# Mutational analysis of a minibinder against a bacterial NAD(P)H-dependent oxidoreductase

The binder covered a surface of helices and loops on a bacterial NAD(P)H-dependent oxidoreductase, where methionines and other nonpolar side chains lay alongside several basic residues. The binder was a 63-residue, four-helix protein that made most of its contacts through helices 1, 3 and 4.

Target sequence: MYLIIASSLKSTSRSLILAEAAERSLKSLGREVELIKLRDYPLPFCDGETAYGDPRVSLLAEKIVAAEGILIASPIYNYSINSPLKNLIELTGRNWQEKVVGFLCAAGGASSYMAIMGIASSLMLDFRCLILPKFVYATGNHFEEDRITDEGVEQRITELARSLVRISTAMREYP

Starting binder sequence: EPRLVKEFFDQVIAVLLDPEILAGASGRERERRFYVAELVREDLAAWLRDPEVIENEAAYLRR

Co-folded model of the target and the binder:
């Protein structure tokens, strides 16, 4: 089972469109995929004590632990992933241990291209996550209304999905 | 070539091949980690040649 986490809280979201395309790509590779939207899980802010006990936190932690590999689809706000995603990582902590992780980003313009490096570094350094190089970065001109219109972005999503499967399989099943 | 992108993902590879982890690992686990590192290097090499990656880093550096 592969997991896609769409972290936008908006009812319509370009990062969710990226997540849905990645879901289709993983399914076309014959993989079981679950897409979760953080807007459907009103998590408490991490308080360092009782928030960890919330049933929604436990549910999401179980999905993270069970995942063969994880894709994160996030809007980019202020040169970073959004605060709900950061909060999820705080709440689930070591459940991320040694996960293979890839990113899909939706941003306002090209200048935020490096924005995932902060959270990717945190996942790498705290939990030894393997961060996939082929991260997807899309801006508004790659979309028309509710769909991706840029062939390059579509191809990069396909390649990210292939990379996720190839590398996560190698981490698990290397003969 | 996109130097900042390359430097970040070289660190990802370095963490995968952490000497303390390798020293404590079985020979089979070391082989697995070296094999996975080669897969990551292949993806990174392809990524660094992507025209959009090259342009995005160049645009970032010019700001």
């Amino acid at each position: 089972m592969y997991l896609i986490i769409a972290s936008s809280l908006k009812s319509t979201s370009r990062s969710l469109i990226l997540a849905e395309a990645a879901e289709r790509s993983l399914k076309s590779l014959g993989r079981e995929v679950e897409l979760i939207k953080l807007r459907d899980y009103p998590l408490p802010f991490c308080d360092g004590e009782t928030a960890y006990g919330d049933p929604r936190v436990s549910l999401l932690a179980e999905k993270i632990v069970a995942a063969e590999g994880i894709l994160i689809a996030s809007p980019i706000y202020n040169y970073s992933i959004n605060s709900p995603l950061k909060n999820l990582i705080e709440l689930t902590g070591r459940n991320w241990q040694e996960k293979v992780v890839g990113f899909l980003c939706a941003a306002g313009g090209a200048s935020s291209y490096m924005a995932i490096m902060g959270i990717a570094s945190s996942l790498m350094l705290d939990f030894r996550c393997l961060i996939l190089p082929k991260f997807v970065y899309a801006t508004g001109n790659h979309f028309e209304e509710d769909r991706i219109t840029d062939e390059g972005v579509e191809q990069r999503i396909t390649e990210l999905a292939r990379s996720l499967v190839r590398i996560s399989t190698a981490m698990r099943e290397y003969p | 070539e996109p130097r900042l992108v390359k430097e970040f993902f070289d660190q990802v590879i370095a963490v995968l091949l952490d000497p303390e982890i390798l020293a404590g690992a079985s020979g089979r686990e070391r082989e697995r980690r070296f094999y996975v590192a080669e897969l990551v290097r292949e993806d990174l090499a392809a990524w660094l040649r992507d025209p959009e990656v090259i342009e995005n880093e160049a645009a970032y550096l010019r700001r």

All structures and outcomes were model-based predictions, and none was tested experimentally. Every mutation was in the binder, and each mutant was compared with its parent, the best design at that point.

## 1. Phe8Leu, Val12Ala, Ile21Val and Val40Ala

This mutant shortened four nonpolar side chains. In helix 1, Phe8 had touched target Met117, Ala120 and Ser121, and Val12 target Met124 and Ile131. Ile21 in helix 2 had met target Arg128, and Val40 in helix 3 target Leu130 and Pro133. Carrying these mutations, the binder formed a far weaker predicted interaction than the parent, which was retained.

Leu8 reached target Met117 and Met124, and Val21 kept its partner, but Ala12 lost target Ile131 and Ala40 only grazed the surface. Poorer hydrophobic filling was the likely cause, although no single mutation could be blamed.

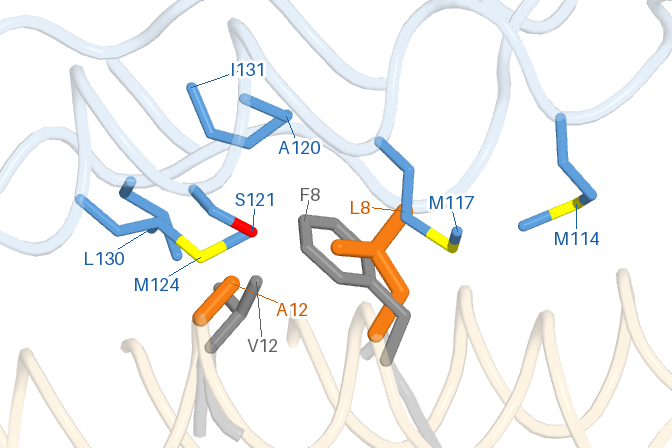
Phe8Leu and Val12Ala near target Met117, Met124 and Ile131, with old side chains in gray, new ones in orange and target residues in blue. Each close-up shows one of several predicted models, with close polar atoms joined by dashes; only those that persist from model to model count as bonds in the text.

## 2. Phe8Gln

Phe8Gln put a polar amide in place of the ring lying against target Met117, Ala120 and Ser121. In the predictions, it was a loss for binding and was dropped.

Gln8 retained only target Met117, and a new hydrogen bond from binder Gln11 to target Ser121 evidently did not compensate. This largely nonpolar patch probably preferred a broad hydrophobic ring.

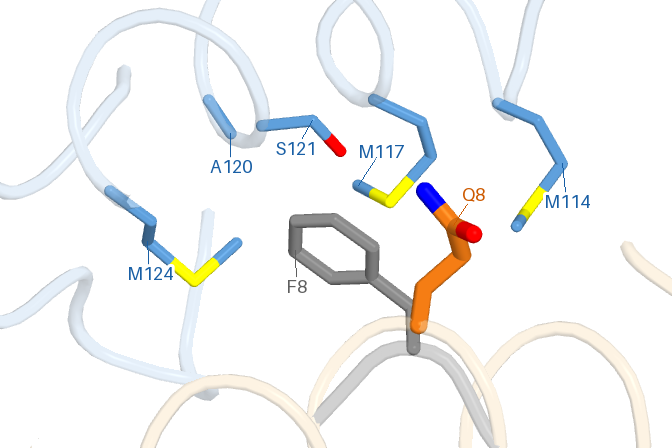
Phe8Gln with target Met117, Ala120 and Ser121.

## 3. Arg28Glu

Arg28Glu reversed the charge of a helix 3 residue that had rested against the target's terminal Pro175 and hydrogen-bonded to its backbone. With Glu28 in place, the binder was predicted to outbind the parent, and it became the new parent.

Glu28 still touched target Pro175 without the hydrogen bond, while binder Arg32 moved its hydrogen bond from the backbone of target Met171 to that of Tyr174. These contacts did not clearly explain the gain, though shedding a positive charge may have suited this rather basic site.

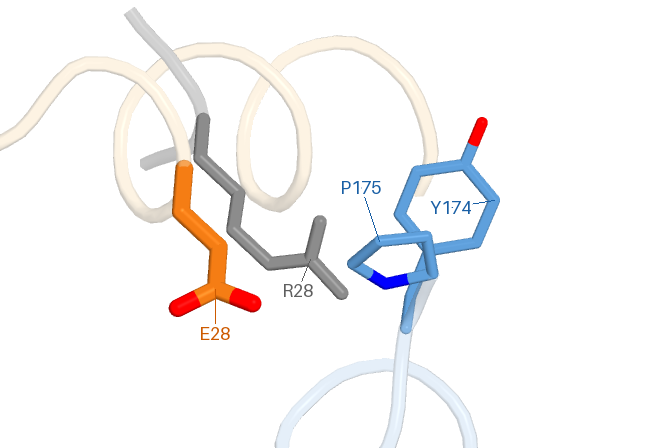
Arg28Glu with target Tyr174 and Pro175.

## 4. Ala59Arg

Ala59Arg lengthened a helix 4 residue that had made no consistent contact with the target. When modelled, it neither helped nor hurt binding, and the parent stood.

Arg59 reached target Ala110, while binder Asp43 gained a salt bridge to target Arg166 and lost contact with Pro133. These changes apparently added little on balance.

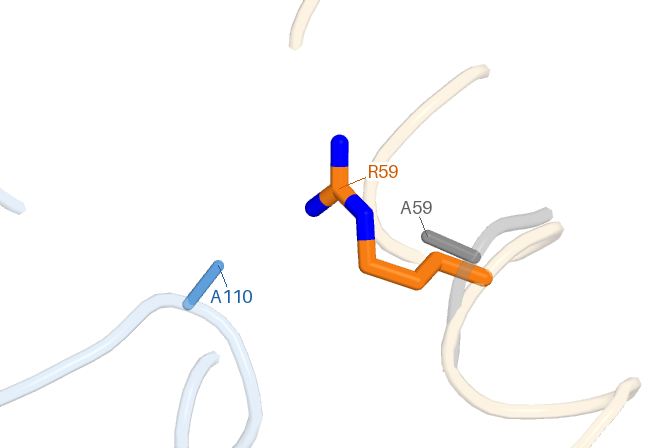
Ala59Arg with target Ala110.

## 5. Tyr35Arg

Tyr35Arg removed a helix 3 ring that had lain against target Ala170 and Tyr174. Carrying Arg35, the binder formed a weaker predicted interaction than the parent, so Tyr35 was kept.

Arg35 found no lasting partner, and binder Glu28 and Arg32 lost their contacts with target Pro175 and Tyr174, respectively. A flexible, charged chain probably supported the target's C-terminal end less well than a flat ring.

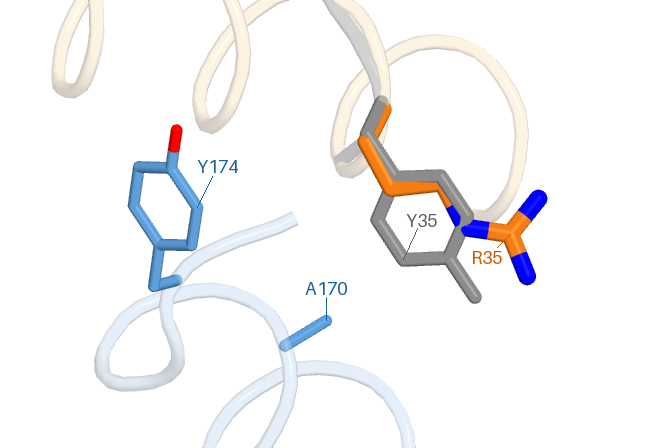
Tyr35Arg with target Ala170 and Tyr174.

## 6. Ile21Tyr and Asp43Trp

Both mutations introduced aromatic residues. Ile21 had touched target Arg128, while Asp43 in helix 3 had contacted target Pro133, formed a salt bridge with Lys134 and hydrogen-bonded to Ser163. The pair amounted to a large loss for predicted binding and was discarded.

The mutant could not be placed reliably on the target, so its contacts were unknown. Tryptophan may have crowded the polar site of Asp43, but Tyr21 could also have contributed.

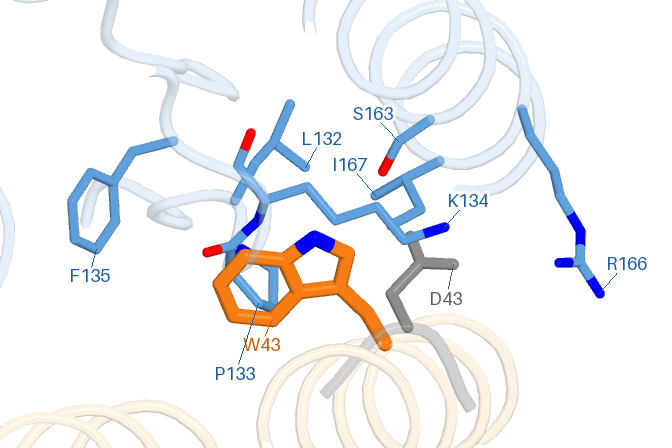
Asp43Trp, overlaid on the parent's pose, with target Lys134, Ser163 and Arg166.

## 7. Phe8Arg, Glu42Val, Leu44Ile and Asn56Phe

Before these mutations, Phe8 had covered the patch around target Met117. In helix 3, Glu42 had paired with target Arg166 and Leu44 had touched target Pro133, while Asn56 in helix 4 had met target Tyr113. With all four in place, the binder was predicted to underperform the parent by a wide margin and was set aside.

Arg8 lay against target Met114 and Met117, Val42 lost the salt bridge, Ile44 kept its partner, and Phe56 touched target Tyr113 and Met114. Binder Asp18 also lost its salt bridge to target Arg128. A charge among methionines and the broken ion pairs were plausible but inseparable causes.

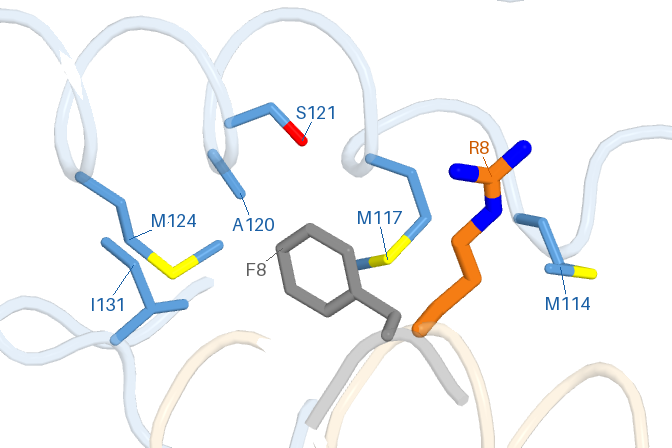
Phe8Arg with target Met114, Met117 and Ser121.

## 8. Tyr35His

Tyr35His placed a smaller ring where tyrosine had touched target Ala170 and Tyr174. On evaluation, it neither helped nor hurt computed binding and was not adopted.

His35 kept contact with target Tyr174. Set beside Tyr35Arg, this suggested that a ring mattered more here than its exact size.

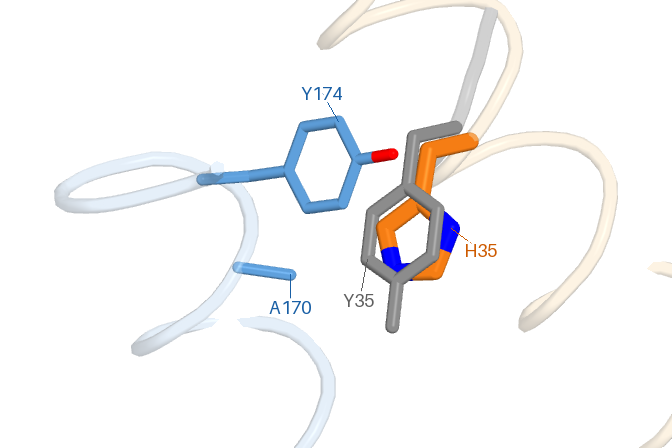
Tyr35His with target Ala170 and Tyr174.

## 9. Leu39Ile

Leu39Ile moved the branch point of a helix 3 side chain lying against target Arg166 and Ile167. Carrying Ile39, the binder formed a weaker modelled interaction than the parent, and leucine stayed.

Ile39 touched the same residues, although binder Arg33 lost its salt bridge to target Glu98. The local contacts offered no explanation, but branching nearer the backbone may have suited the helix less well.

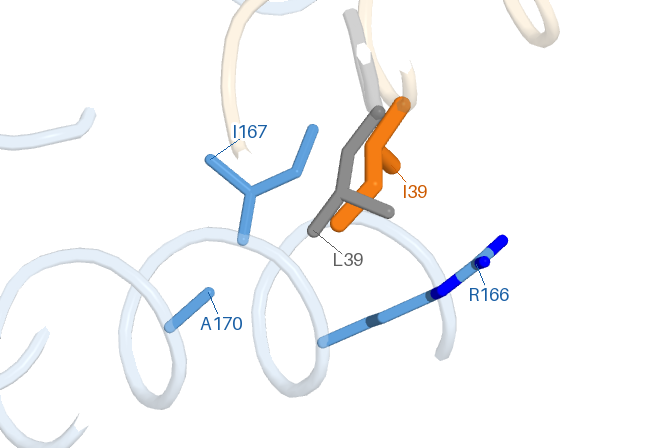
Leu39Ile with target Arg166, Ile167 and Ala170.

## 10. Glu28Gln

Glu28Gln neutralized the binder residue next to target Pro175. By prediction, it was of no consequence for binding, and Glu28 remained.

Gln28 made the same contact. The earlier gain therefore probably reflected the removal of arginine more than the addition of a negative charge.

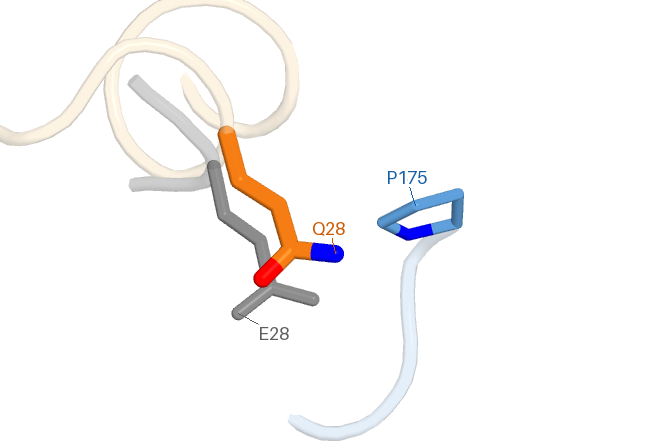
Glu28Gln with target Pro175.

## 11. Glu52Asp

Glu52Asp shortened a helix 4 side chain that had leaned on target Arg156 and formed a salt bridge with it. With Asp52 in place, the binder was predicted to match the parent, which was retained.

Asp52 preserved both interactions, suggesting that either acid could reach the flexible arginine.

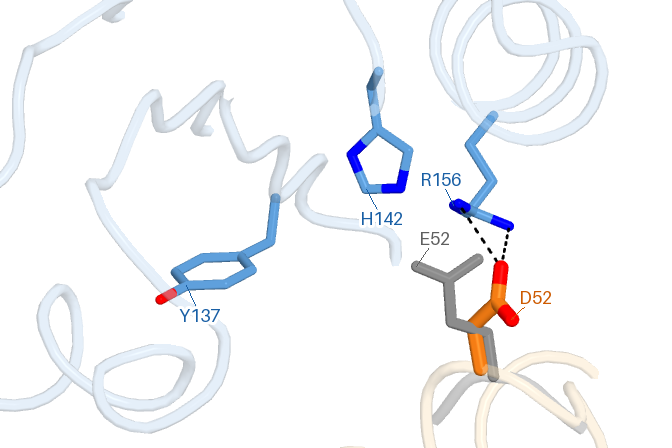
Glu52Asp with target Tyr137, His142 and Arg156.

## 12. Arg33Leu

Arg33Leu replaced the helix 3 residue that had formed a salt bridge with target Glu98. When binding was computed, the mutation neither helped nor hurt, and it was not kept.

Leu33 only brushed target Met171. Binder Asp18 lost its salt bridge too, while Val5 and Phe8 gained contacts with target Tyr113 and Met114, respectively. The ion pairs were apparently dispensable or offset by the new packing.

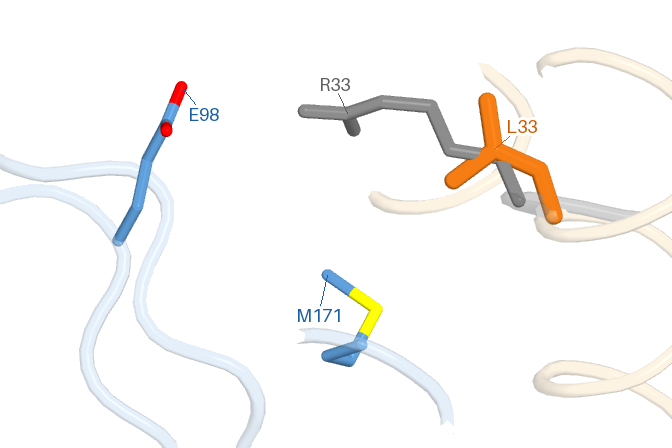
Arg33Leu with target Glu98 and Met171.

## 13. Leu16Phe and Leu61Glu

Leu16Phe enlarged a helix 1 residue touching target Met171, and Leu61Glu added a charge at a helix 4 position with no regular partner on the target. Carrying both, the binder formed a stronger predicted interaction than the parent and replaced it.

Phe16 spanned target Leu130 and Met171, and the start of helix 1 gained contacts with target Tyr113 and Met114. Glu61 stayed off the interface. Fuller packing by the ring was a plausible cause, but this mutant alone did not separate the two mutations.

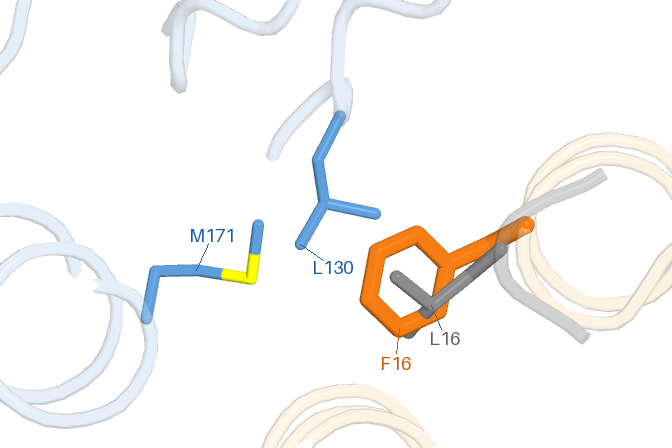
Leu16Phe with target Leu130 and Met171.

## 14. Val5Phe and Trp47Phe

This mutant introduced two phenylalanines. Val5 in helix 1 had touched target Tyr113 and Met114. Trp47 in helix 3 had covered target Pro133, Lys134, Phe135 and Arg156 and hydrogen-bonded to the backbone of Pro133 and Phe135. The pair represented a loss for predicted binding, and the parent was unchanged.

Phe5 contacted target Met114 and Phe135, the latter no longer touched by binder Phe9. Phe47 stayed on the loop but lost target Arg156 and, lacking the indole NH, the hydrogen bonds. In this background, the new packing apparently did not repay those losses.

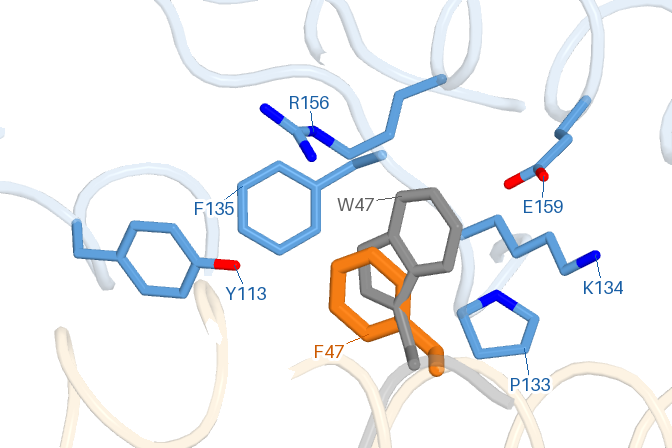
Trp47Phe with target Pro133, Lys134, Phe135 and Arg156.

## 15. Phe16Leu and Ala59Arg

Phe16Leu removed the ring spanning target Leu130 and Met171, and Ala59Arg extended a residue that had grazed target Ala110 and Ser111. With both in place, the binder fell far short of the parent in predicted binding and was dropped.

Leu16 retained only target Met171, while Arg59 reached target Ala110. Because Ala59Arg had earlier been neutral, reduced packing at position 16 was the likelier cause.

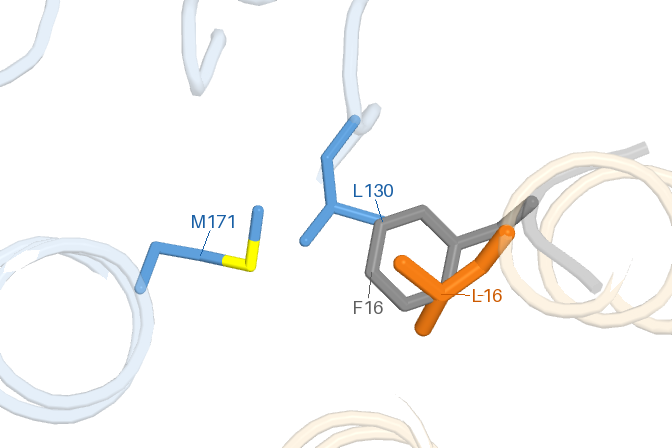
Phe16Leu with target Leu130 and Met171.

## 16. Phe16Leu

Phe16Leu was next made alone, at the same contact with target Leu130 and Met171. When modelled, it hurt binding severely, and the parent kept Phe16.

Leu16 again missed target Leu130. Binder Val12 also lost target Ile131, and Trp47 its hydrogen bonds to the target backbone. Phe16 thus mattered in this parent, perhaps by seating the binder along that loop.

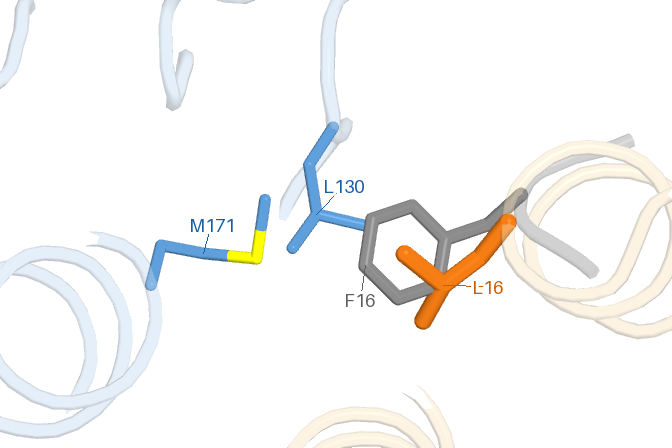
Phe16Leu alone, with target Leu130 and Met171.

## 17. Val5Phe, Phe16Leu, Trp47Phe and Ala59Arg

This mutant combined the mutations of mutants 14 and 15. In the parent, Val5 touched target Tyr113 and Met114, Phe16 spanned target Leu130 and Met171, Trp47 lay along the loop around target Pro133, and Ala59 skimmed target Ala110 and Ser111. Carrying all four, the binder formed a stronger predicted interaction and became the parent.

Phe5 now reached target Tyr113, Met114, Met117 and Phe135. Leu16 contacted target Leu130 as well as Met171, and binder Phe8 and Val12 gained target Ile131 and Leu130, respectively. Phe47 covered the loop without hydrogen bonds, and Arg59 only brushed target Ala110. Since each pair had been unfavorable separately, the gain belonged to the combination, which may have let helix 1 settle where leucine sufficed at position 16.

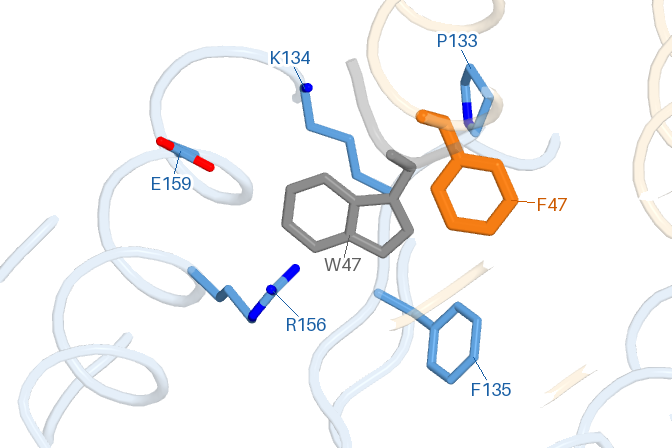
Trp47Phe with target Pro133, Lys134 and Phe135.

## 18. Phe47Tyr

Phe47Tyr added a hydroxyl to the ring covering target Pro133, Lys134 and Phe135. The predictions marked it as a loss for binding, and Phe47 was retained.

Tyr47 kept those contacts and hydrogen-bonded to target Tyr113, but binder Glu52 lost its own bond to that residue. Binder Leu16 and Val40 lost target Leu130 and Ile167, respectively. The hydroxyl seemingly traded one hydrogen bond for another while loosening the packing elsewhere.

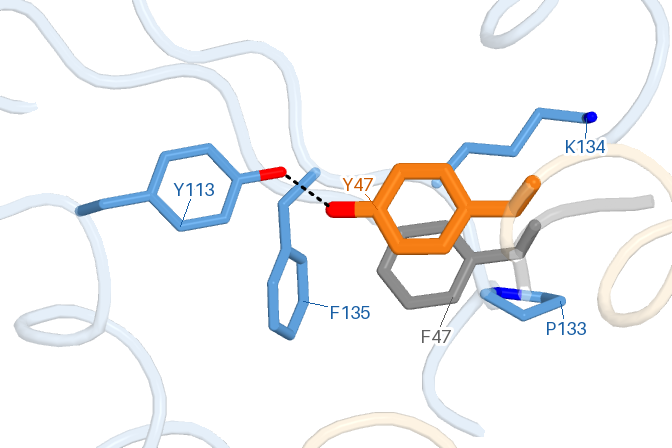
Phe47Tyr with target Tyr113, Pro133 and Phe135.

## 19. Val40Tyr and Asn56Asp

Val40Tyr enlarged a residue nestled against target Leu130, Pro133 and Ile167, and Asn56Asp added a charge beside target Tyr113. With both in place, the binder was predicted to underperform the parent and was not adopted.

Tyr40 added a hydrogen bond to the backbone of target Ile131, and Asp56 bonded to target Ser112 and the Tyr113 backbone. However, binder Phe9 lost target Ile131 and Leu132, and binder Phe5 lost target Phe135. Tyrosine may have displaced helix 1, although neither mutation was tested alone.

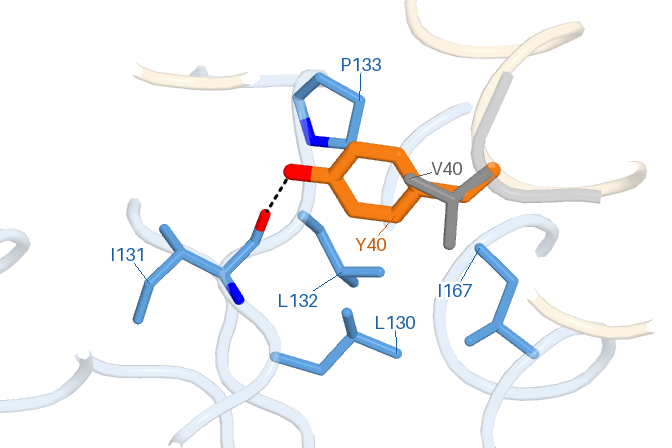
Val40Tyr with target Leu130, Ile131, Pro133 and Ile167.

## Final design and preferences of the target

Mutant 17 was the best design, with a confidently modelled interface and far better predicted binding than the start. It carried Val5Phe, Arg28Glu, Trp47Phe, Ala59Arg and Leu61Glu, with position 16 back at leucine.

Final binder sequence: EPRLFKEFFDQVIAVLLDPEILAGASGEERERRFYVAELVREDLAAFLRDPEVIENEARYERR

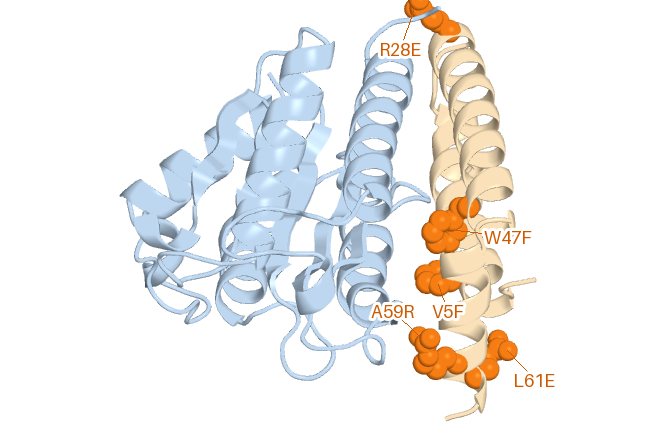
The final complex, with the target in pale blue, the binder in pale orange and side chains that differ from the start as orange spheres.

The predictions favored a continuous hydrophobic face on helix 1, with Phe5, Phe8, Phe9 and Val12 covering target Met114, Met117, Met124 and the loop from Leu130 to Phe135. Position 16 did best with a nonpolar side chain that reached both target Leu130 and Met171, and whether leucine could do so depended on the other mutations. On helix 3, they favored a ring at 35, leucine at 39, valine at 40, glutamate or glutamine at 28 and, in the final combination, phenylalanine at 47. Acidic binder residues at 42, 43, 50 and 52 complemented target Arg166 and Arg156, although the need for each charge was not isolated.

The predictions disfavored a polar residue at binder position 8, arginine at 28 or 35, isoleucine at 39 and tyrosine at 47, along with combinations that shrank the hydrophobic face or put bulky rings at 40 or 43. Overall, they favored well-fitted nonpolar packing over added hydrogen bonds, with positions 5, 16, 47 and 59 best chosen together.